# Minibinder design against a Streptomyces flavin reductase like protein

The target is a flavin reductase like domain-containing protein from Streptomyces.

Target sequence: MTTVDSDPRHPRYPGYPGYPGYVDASEYRTLMGGFPTGVVVVTTTGDDGTPYGLTCSSLSSVTVRPPTLQVSLMSTSKVLAAILGNQRFAVNLLHARAREAASVFASPVDRFARVPWRPTPRLGLPWLHRDAFAVAECRLARTLEIGDHTMLFGEVTAVDHADDVPLLYGRRQYSVWPGD

Starting binder sequence: DEDEELVEEFEELLEELDEIEKEIEESDSGNKKELYEEFDDVADEASFVLEELGDKKALEEFKWYYIIGI

Here is the predicted structure of the unmutated complex.
Amino acid sequence: MTTVDSDPRHPRYPGYPGYPGYVDASEYRTLMGGFPTGVVVVTTTGDDGTPYGLTCSSLSSVTVRPPTLQVSLMSTSKVLAAILGNQRFAVNLLHARAREAASVFASPVDRFARVPWRPTPRLGLPWLHRDAFAVAECRLARTLEIGDHTMLFGEVTAVDHADDVPLLYGRRQYSVWPGD
Amino acid sequence: DEDEELVEEFEELLEELDEIEKEIEESDSGNKKELYEEFDDVADEASFVLEELGDKKALEEFKWYYIIGI
């Protein structure tokens, strides 16, 4: 839009002959499906105390100065709406035995009725304490909307970490860290 | 039989997801929020159909392909 419109290498009109297109969505999904990740559940509360959460694979570290991570959520997500309202969220890093929790938080079901949880110590956010080997409590620093997703940048204000084996997903299957 | 009807319903929902994605690529930014919501609704419906079929592997692959892994 604004930056593309001003870039002399990118014509400003979709449909202009020679305008660089995008890869097909299916090819992009196939590309990213080949990249193995850990599995997280991003959680928050609404103003009325209602817990919200969804399964996500987009976690990455941004910087340690200050400690900052990012996750990307669909812009229509009720979890995102709740985070924008209260400016805080938790990232629950799932351990190898948490496949059910990962599935539940990607399903249109009563998620917090099916998975045990309790509030985090500092911000009171939903902590999947039986399924997560680690949790980070974050204050929302900024957002960036891209297409149908919104990137959330969270400054990490507290962590809890146990020694456990992480849950992995890649190659169209859940997996665990080999060995140990 | 009921499983065959559910499979046909699932396949129709997949086609609908593909059509919505094409509409998103072709539309201007003013329309896209409504299309994003429609995509989410259809994806949830497809998940319900796979859950009713009892095919856990297909359900997890669908969730990762269309919901989690993006």

All structures here are computed, and each effect is a model's prediction for the interface rather than a measurement.

## Binder helix 3 and its surroundings

The first variant pairs Lys63Gln in helix 3 with Ile70Val at the C-terminus, and it is predicted to improve binding over the starting design. Gln63 retains the lysine's hydrogen bonds to target Ser103 and Ser107, so a neutral amide appears sufficient beside these hydroxyls. Val70 still rests against target Arg29 but loses a backbone hydrogen bond to target His149. Neither mutation can be credited alone, and both enter the reference, the best design so far.

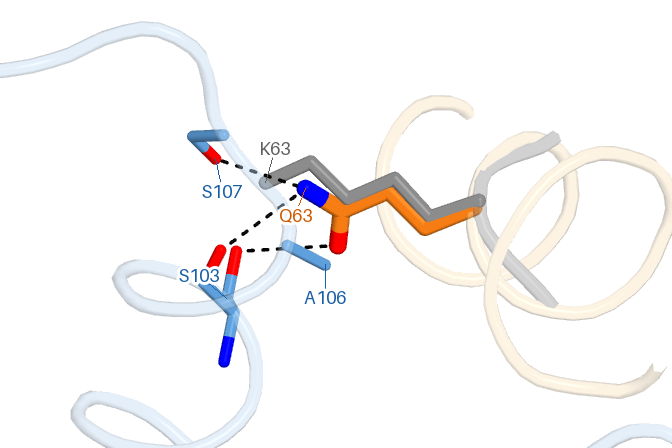
Lys63Gln beside target Ser103, Ala106 and Ser107, with the old side chain gray, the new one orange and target residues blue. These views use one predicted model apiece and draw its polar contacts as dashes; the text counts only contacts that most of the models share.

Glu60Asp with Val70Asn ranks about level with the reference and is not kept. The shorter Asp60 preserves a salt bridge to target Arg99 and contact with target Tyr174. Asn70 hydrogen-bonds to target Arg29 and the backbone bond to target His149 returns, while binder Ile68 loses its backbone bond to target Ser57.

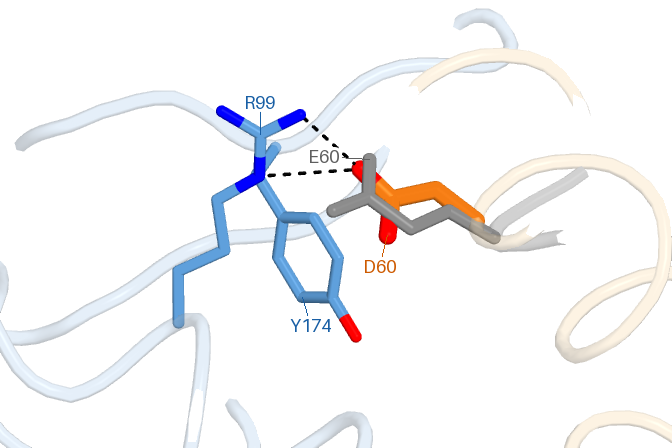
Glu60Asp with target Arg99 and Tyr174.

Gln63Arg with Tyr65Arg is strongly disfavored by the calculation and is dropped. The binder can no longer be placed reliably. Position 63 had faced the target's serines and Tyr65 its Arg29, so crowding at the former or charge repulsion at the latter is possible.

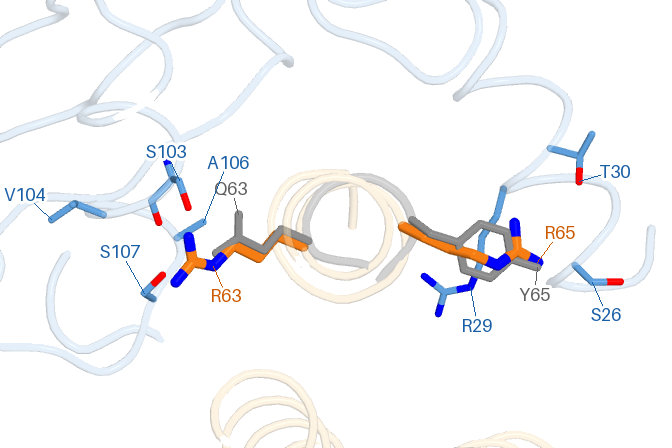
Gln63Arg and Tyr65Arg laid onto the earlier pose, near target Arg29, Ser103 and Ser107.

Phe48Leu in helix 2, together with Tyr65Trp, leaves predicted binding about unchanged, so the reference stays. Leucine replaces the ring against target Pro108. Trp65 keeps the backbone hydrogen bond to target Arg29 and also reaches target Ser26. Binder Glu51 gains a salt bridge to target Arg114, while binder Tyr66 leaves target Arg29.

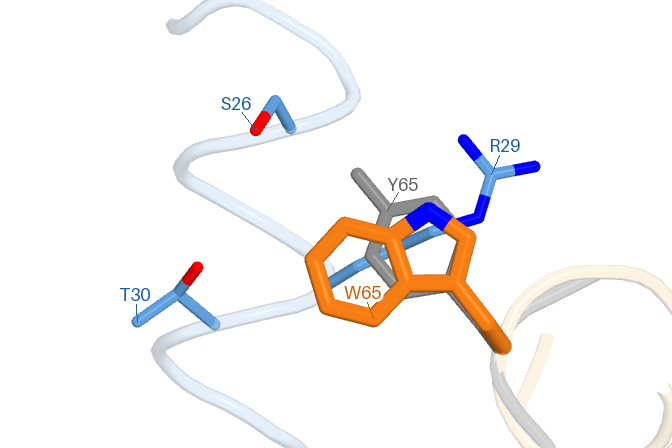
Tyr65Trp near target Ser26, Arg29 and Thr30.

## The surface around target Ser57

Leu59Thr with Trp64Ile ranks far lower, yields no dependable binding geometry, and is set aside. Leu59 only grazed target Ser103, whereas Trp64 lay against target Val39, Ser57, Tyr169 and Tyr174 and hydrogen-bonded to the last. Isoleucine has neither the broad ring nor its NH donor, making position 64 the likelier cause.

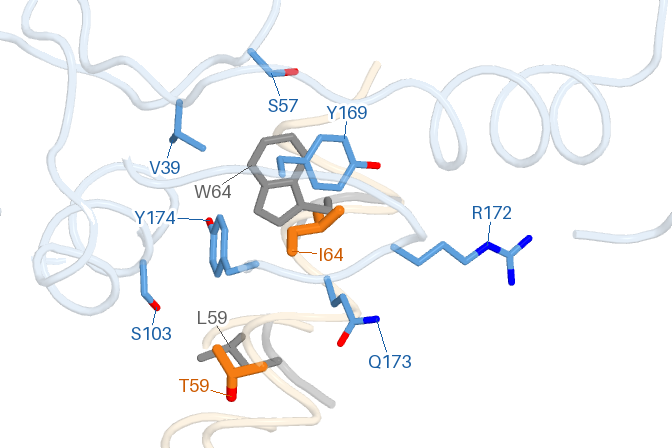
Trp64Ile and Leu59Thr near target Val39, Ser103, Tyr169 and Tyr174.

Leu59Gly with Ile68Val is a much poorer predicted binder and is discarded. Its placement on the target is uncertain. Ile68 had nestled against target Thr55, Cys56 and Ala106, a space that valine may underfill. Glycine could also destabilize helix 3.

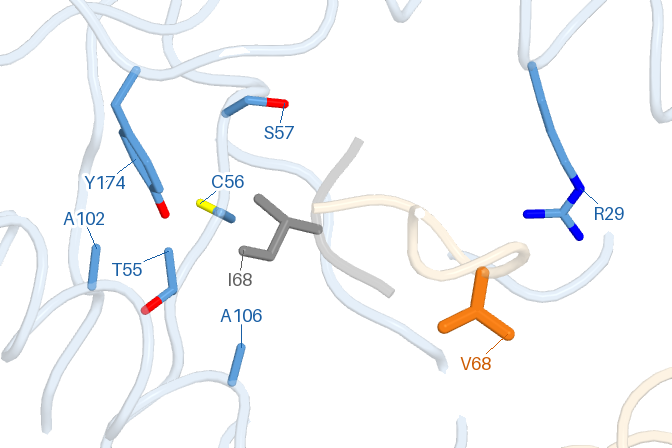
Ile68Val laid onto the earlier pose, near target Thr55, Cys56 and Ala106.

Glu61Phe with Ile68Phe is predicted to impair binding severely, and the reference stands. Again the model settles on no trustworthy arrangement. Glu61 had only brushed target Tyr169 and Arg172, so suspicion falls more on position 68, where a rigid ring may not fit the space isoleucine occupied.

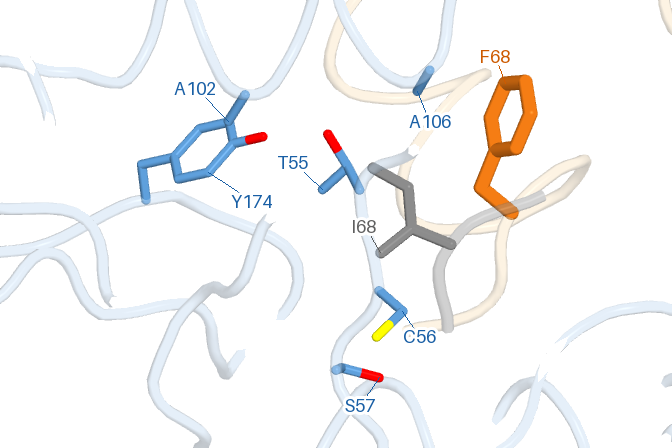
Ile68Phe laid onto the earlier pose, near target Thr55, Cys56 and Ala106.

The calculation disfavors Gln63Asp with Gly69Leu, and neither is kept. Asp63 touches target Ala106 but loses the hydrogen bonds to target Ser103 and Ser107, plausibly because it is short and cannot donate them. Leu69, in the tail, gains contact with target Met32. Although binder Glu51 pairs with target Arg114, links to target Ser57, Thr76 and Pro108 are lost.

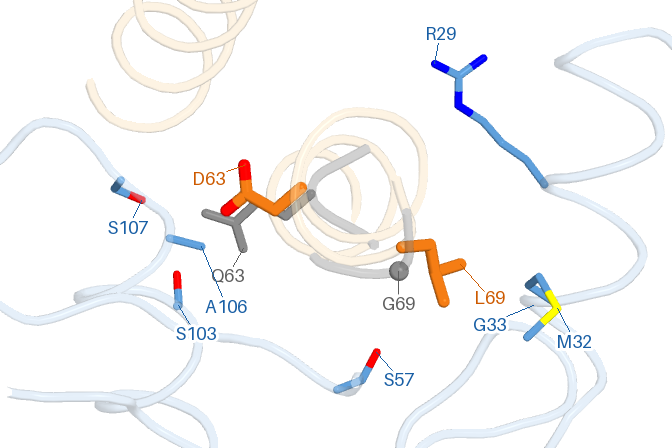
Gln63Asp and Gly69Leu near target Met32, Ser103, Ala106 and Ser107.

Trp64Phe with Val70Leu ranks lower and is not carried forward. Phe64 meets the same target residues as tryptophan but cannot hydrogen-bond to target Tyr174, which suggests that a ring alone is an incomplete substitute. Leu70 restores the backbone bond to target His149, while binder Phe48 loses target Pro108 and binder Ile68 its bond to target Ser57.

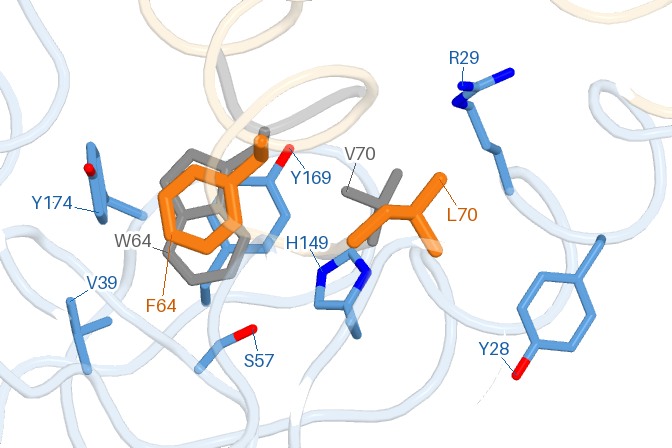
Trp64Phe and Val70Leu near target Arg29, His149, Tyr169 and Tyr174.

Tyr66Arg with Ile68Leu gives a poorer predicted binder, so the reference holds. Tyr66 had leaned on target Arg29, but the like-charged Arg66 finds no stable partner. The binder shifts, leaving Leu68 with only marginal contacts as binder Ile67 takes over target Thr55 and Cys56. This hints that the site prefers isoleucine's shape even to that of its isomer.

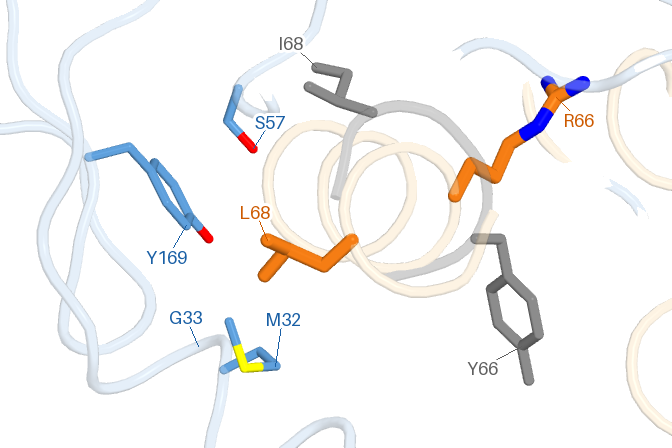
Ile68Leu and Tyr66Arg near target Met32, Gly33, Ser57 and Tyr169, with the old binder laid onto the new pose.

## Binder helix 2 and the neighbors of target Arg29

Asp44Tyr with Val70Met makes no clear difference to the ranking and is not adopted. Tyr44 extends the helix 2 contact from target Pro108 to Ser107 and hydrogen-bonds to target Arg111, while Met70 only skims the surface. These gains may be offset by losses, including the bond from binder Asp40 to target Thr76 and the contact of binder Phe48 with target Pro108.

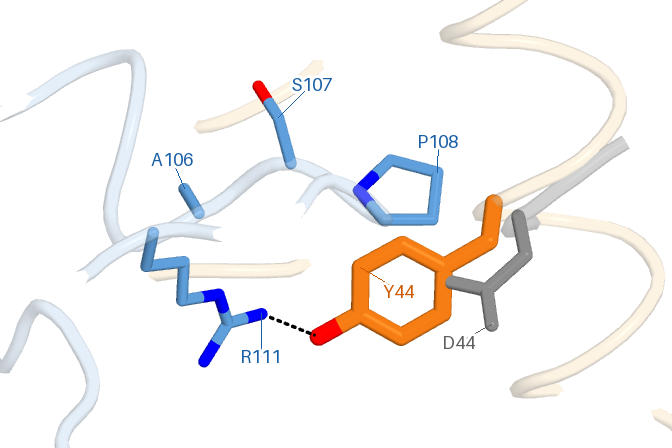
Asp44Tyr with target Ala106, Ser107, Pro108 and Arg111.

Tyr36Gln with Lys56Arg is neutral in the calculation, and the reference is retained. Position 36 in helix 2 trades target Gly147 and Asp148 for target Met74, and binder Asp40 loses its bond to target Thr76. In helix 3, Arg56 keeps the positive charge and the salt bridge to target Glu100.

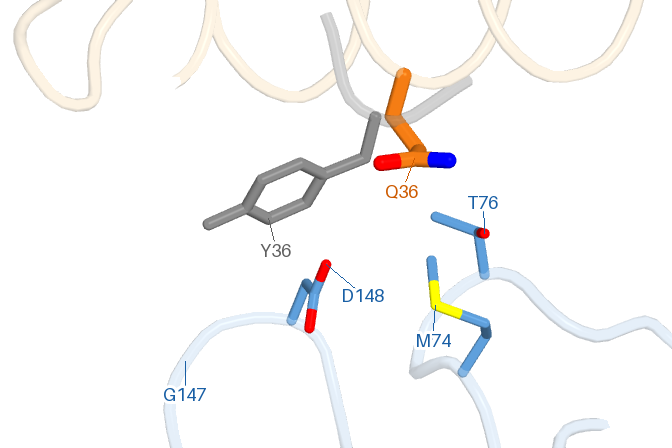
Tyr36Gln near target Met74, Thr76, Gly147 and Asp148.

Glu51Ile with Tyr65Ala is favored by the calculation and becomes the reference. Ile51, in helix 2, lies lightly along target Ser107, Pro108 and Val109. Ala65 gives up the ring's contact with target Arg29 but keeps the backbone hydrogen bond, so the ring seems dispensable. Binder Gln63 and Val70 also lose some packing, and the contacts do not explain the gain.

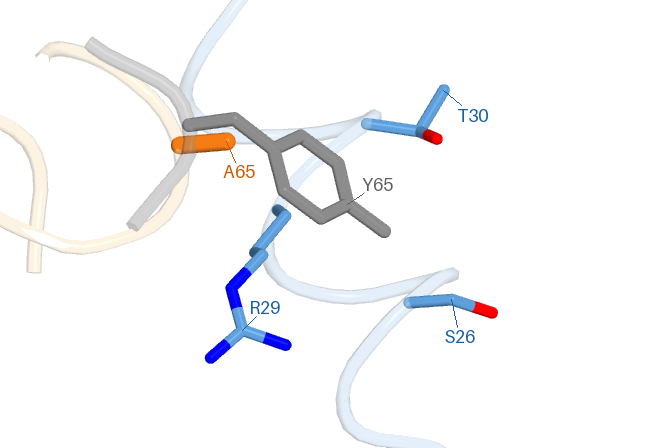
Tyr65Ala near target Ser26, Arg29 and Thr30.

Ala65Leu with Tyr66Ile is predicted to impair binding and is dropped. Leu65 restores side-chain contact with target Arg29, but Ile66 hardly reaches that residue, and binder Ile68 loses its bond to target Ser57. Since bulky tryptophan was tolerated at 65, the loss of Tyr66 is the more plausible cause.

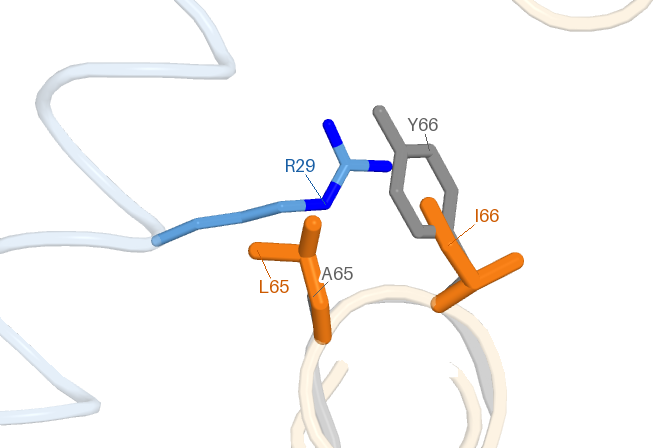
Ala65Leu and Tyr66Ile beside target Arg29.

Glu37Pro with Asp44Leu ranks below the reference, which stays. Pro37 still meets target Thr76, but proline lacks a backbone NH and may strain helix 2. Leu44 has a looser contact with target Pro108 than aspartate had, and the bond from binder Ile68 to target Ser57 disappears.

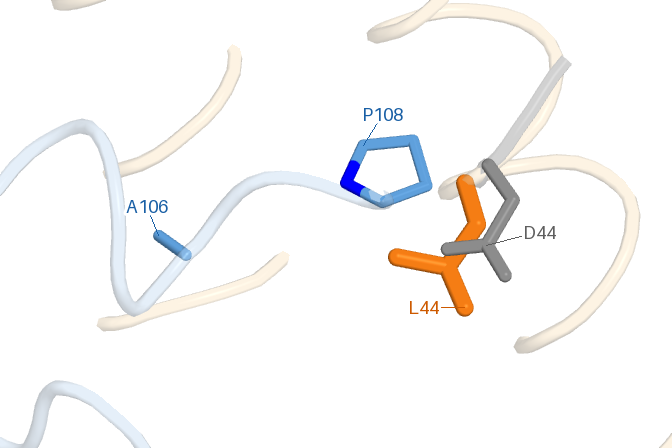
Asp44Leu near target Ala106 and Pro108.

With Lys57Glu and Ala65Glu, predicted binding is essentially the same, and neither is retained. Binder position 57, in helix 3, loses its hydrogen bond to the backbone of target Arg172. Glu65 lies against target Arg29 and keeps the backbone bond, but forms no salt bridge despite the opposite charges.

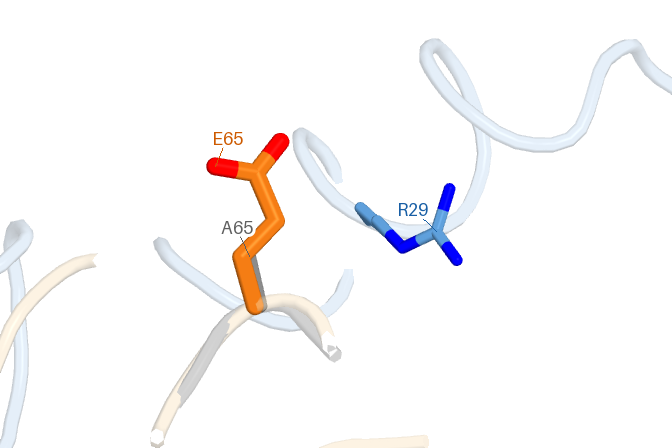
Ala65Glu beside target Arg29.

Phe39Arg with Phe48Leu is a better predicted binder, and both helix 2 mutations join the reference. Phe39 was only in slight contact with target Arg29, whereas Arg39 forms a salt bridge with target Asp148. Leu48 maintains contact with target Pro108. Phe48Leu appeared earlier in a neutral pair, so the new charge pairing is the likelier contributor, though it is never tested alone. Binder Ile68 loses its bond to target Ser57 here too, so that bond seems optional.

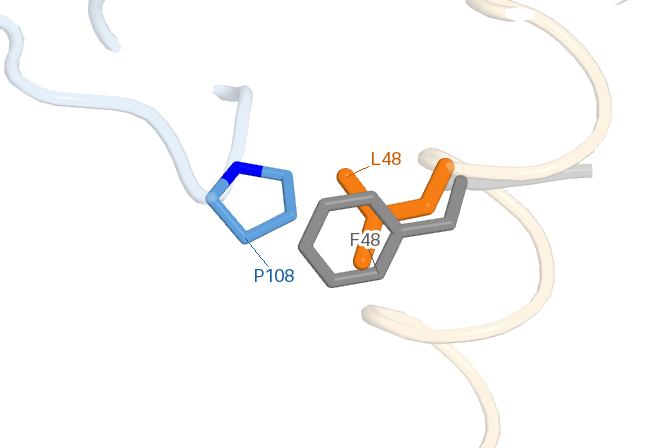
Phe48Leu beside target Pro108.

## The binder's N-terminus

Asp1Asn with Glu2Lys ranks about the same, leaving the reference in place. Neither position has a lasting contact with the target before or after, which probably explains why the altered charge matters little.

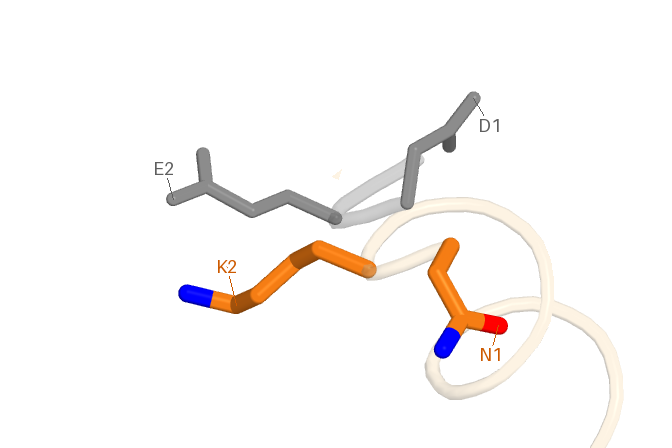
Asp1Asn and Glu2Lys, with no target residue close enough to be drawn.

## The interface as a whole

The best design carries Phe39Arg, Phe48Leu, Glu51Ile, Lys63Gln, Tyr65Ala and Ile70Val. It ranks far above the starting design, and its interface is predicted with confidence.

Final binder sequence: DEDEELVEEFEELLEELDEIEKEIEESDSGNKKELYEERDDVADEASLVLIELGDKKALEEFQWAYIIGV

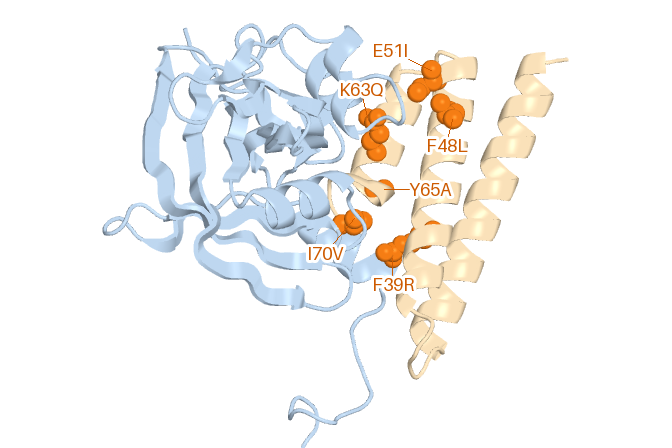
The final complex, with the target pale blue, the binder pale orange and side chains that differ from the start as orange spheres.

Because mutations come in pairs, preferences at single positions are inferences. The predictions favor an interface built on helix 3, with tryptophan at 64 to cover target Val39, Ser57, Tyr169 and Tyr174 and donate a hydrogen bond. They favor isoleucine at 68 against target Thr55, Cys56 and Ala106, and a hydrogen-bond donor such as glutamine at 63 for target Ser103 and Ser107. Beside target Arg29, they favor tyrosine at 66, while position 65 binds through its backbone and can be as small as alanine.

Around this core, the modelled complex pairs binder Arg39 with target Asp148, an acid at binder position 60 with target Arg99, and binder Glu21 with target Arg29. Leucine at 48 suffices against target Pro108, and position 70 tolerates several side chains.

The predictions argue against replacing binder Trp64, Tyr66 or Ile68, even conservatively. They also disfavor variants with aspartate or arginine at 63, arginine at 65 or 66 next to target Arg29, or helix-weakening proline at 37 and glycine at 59.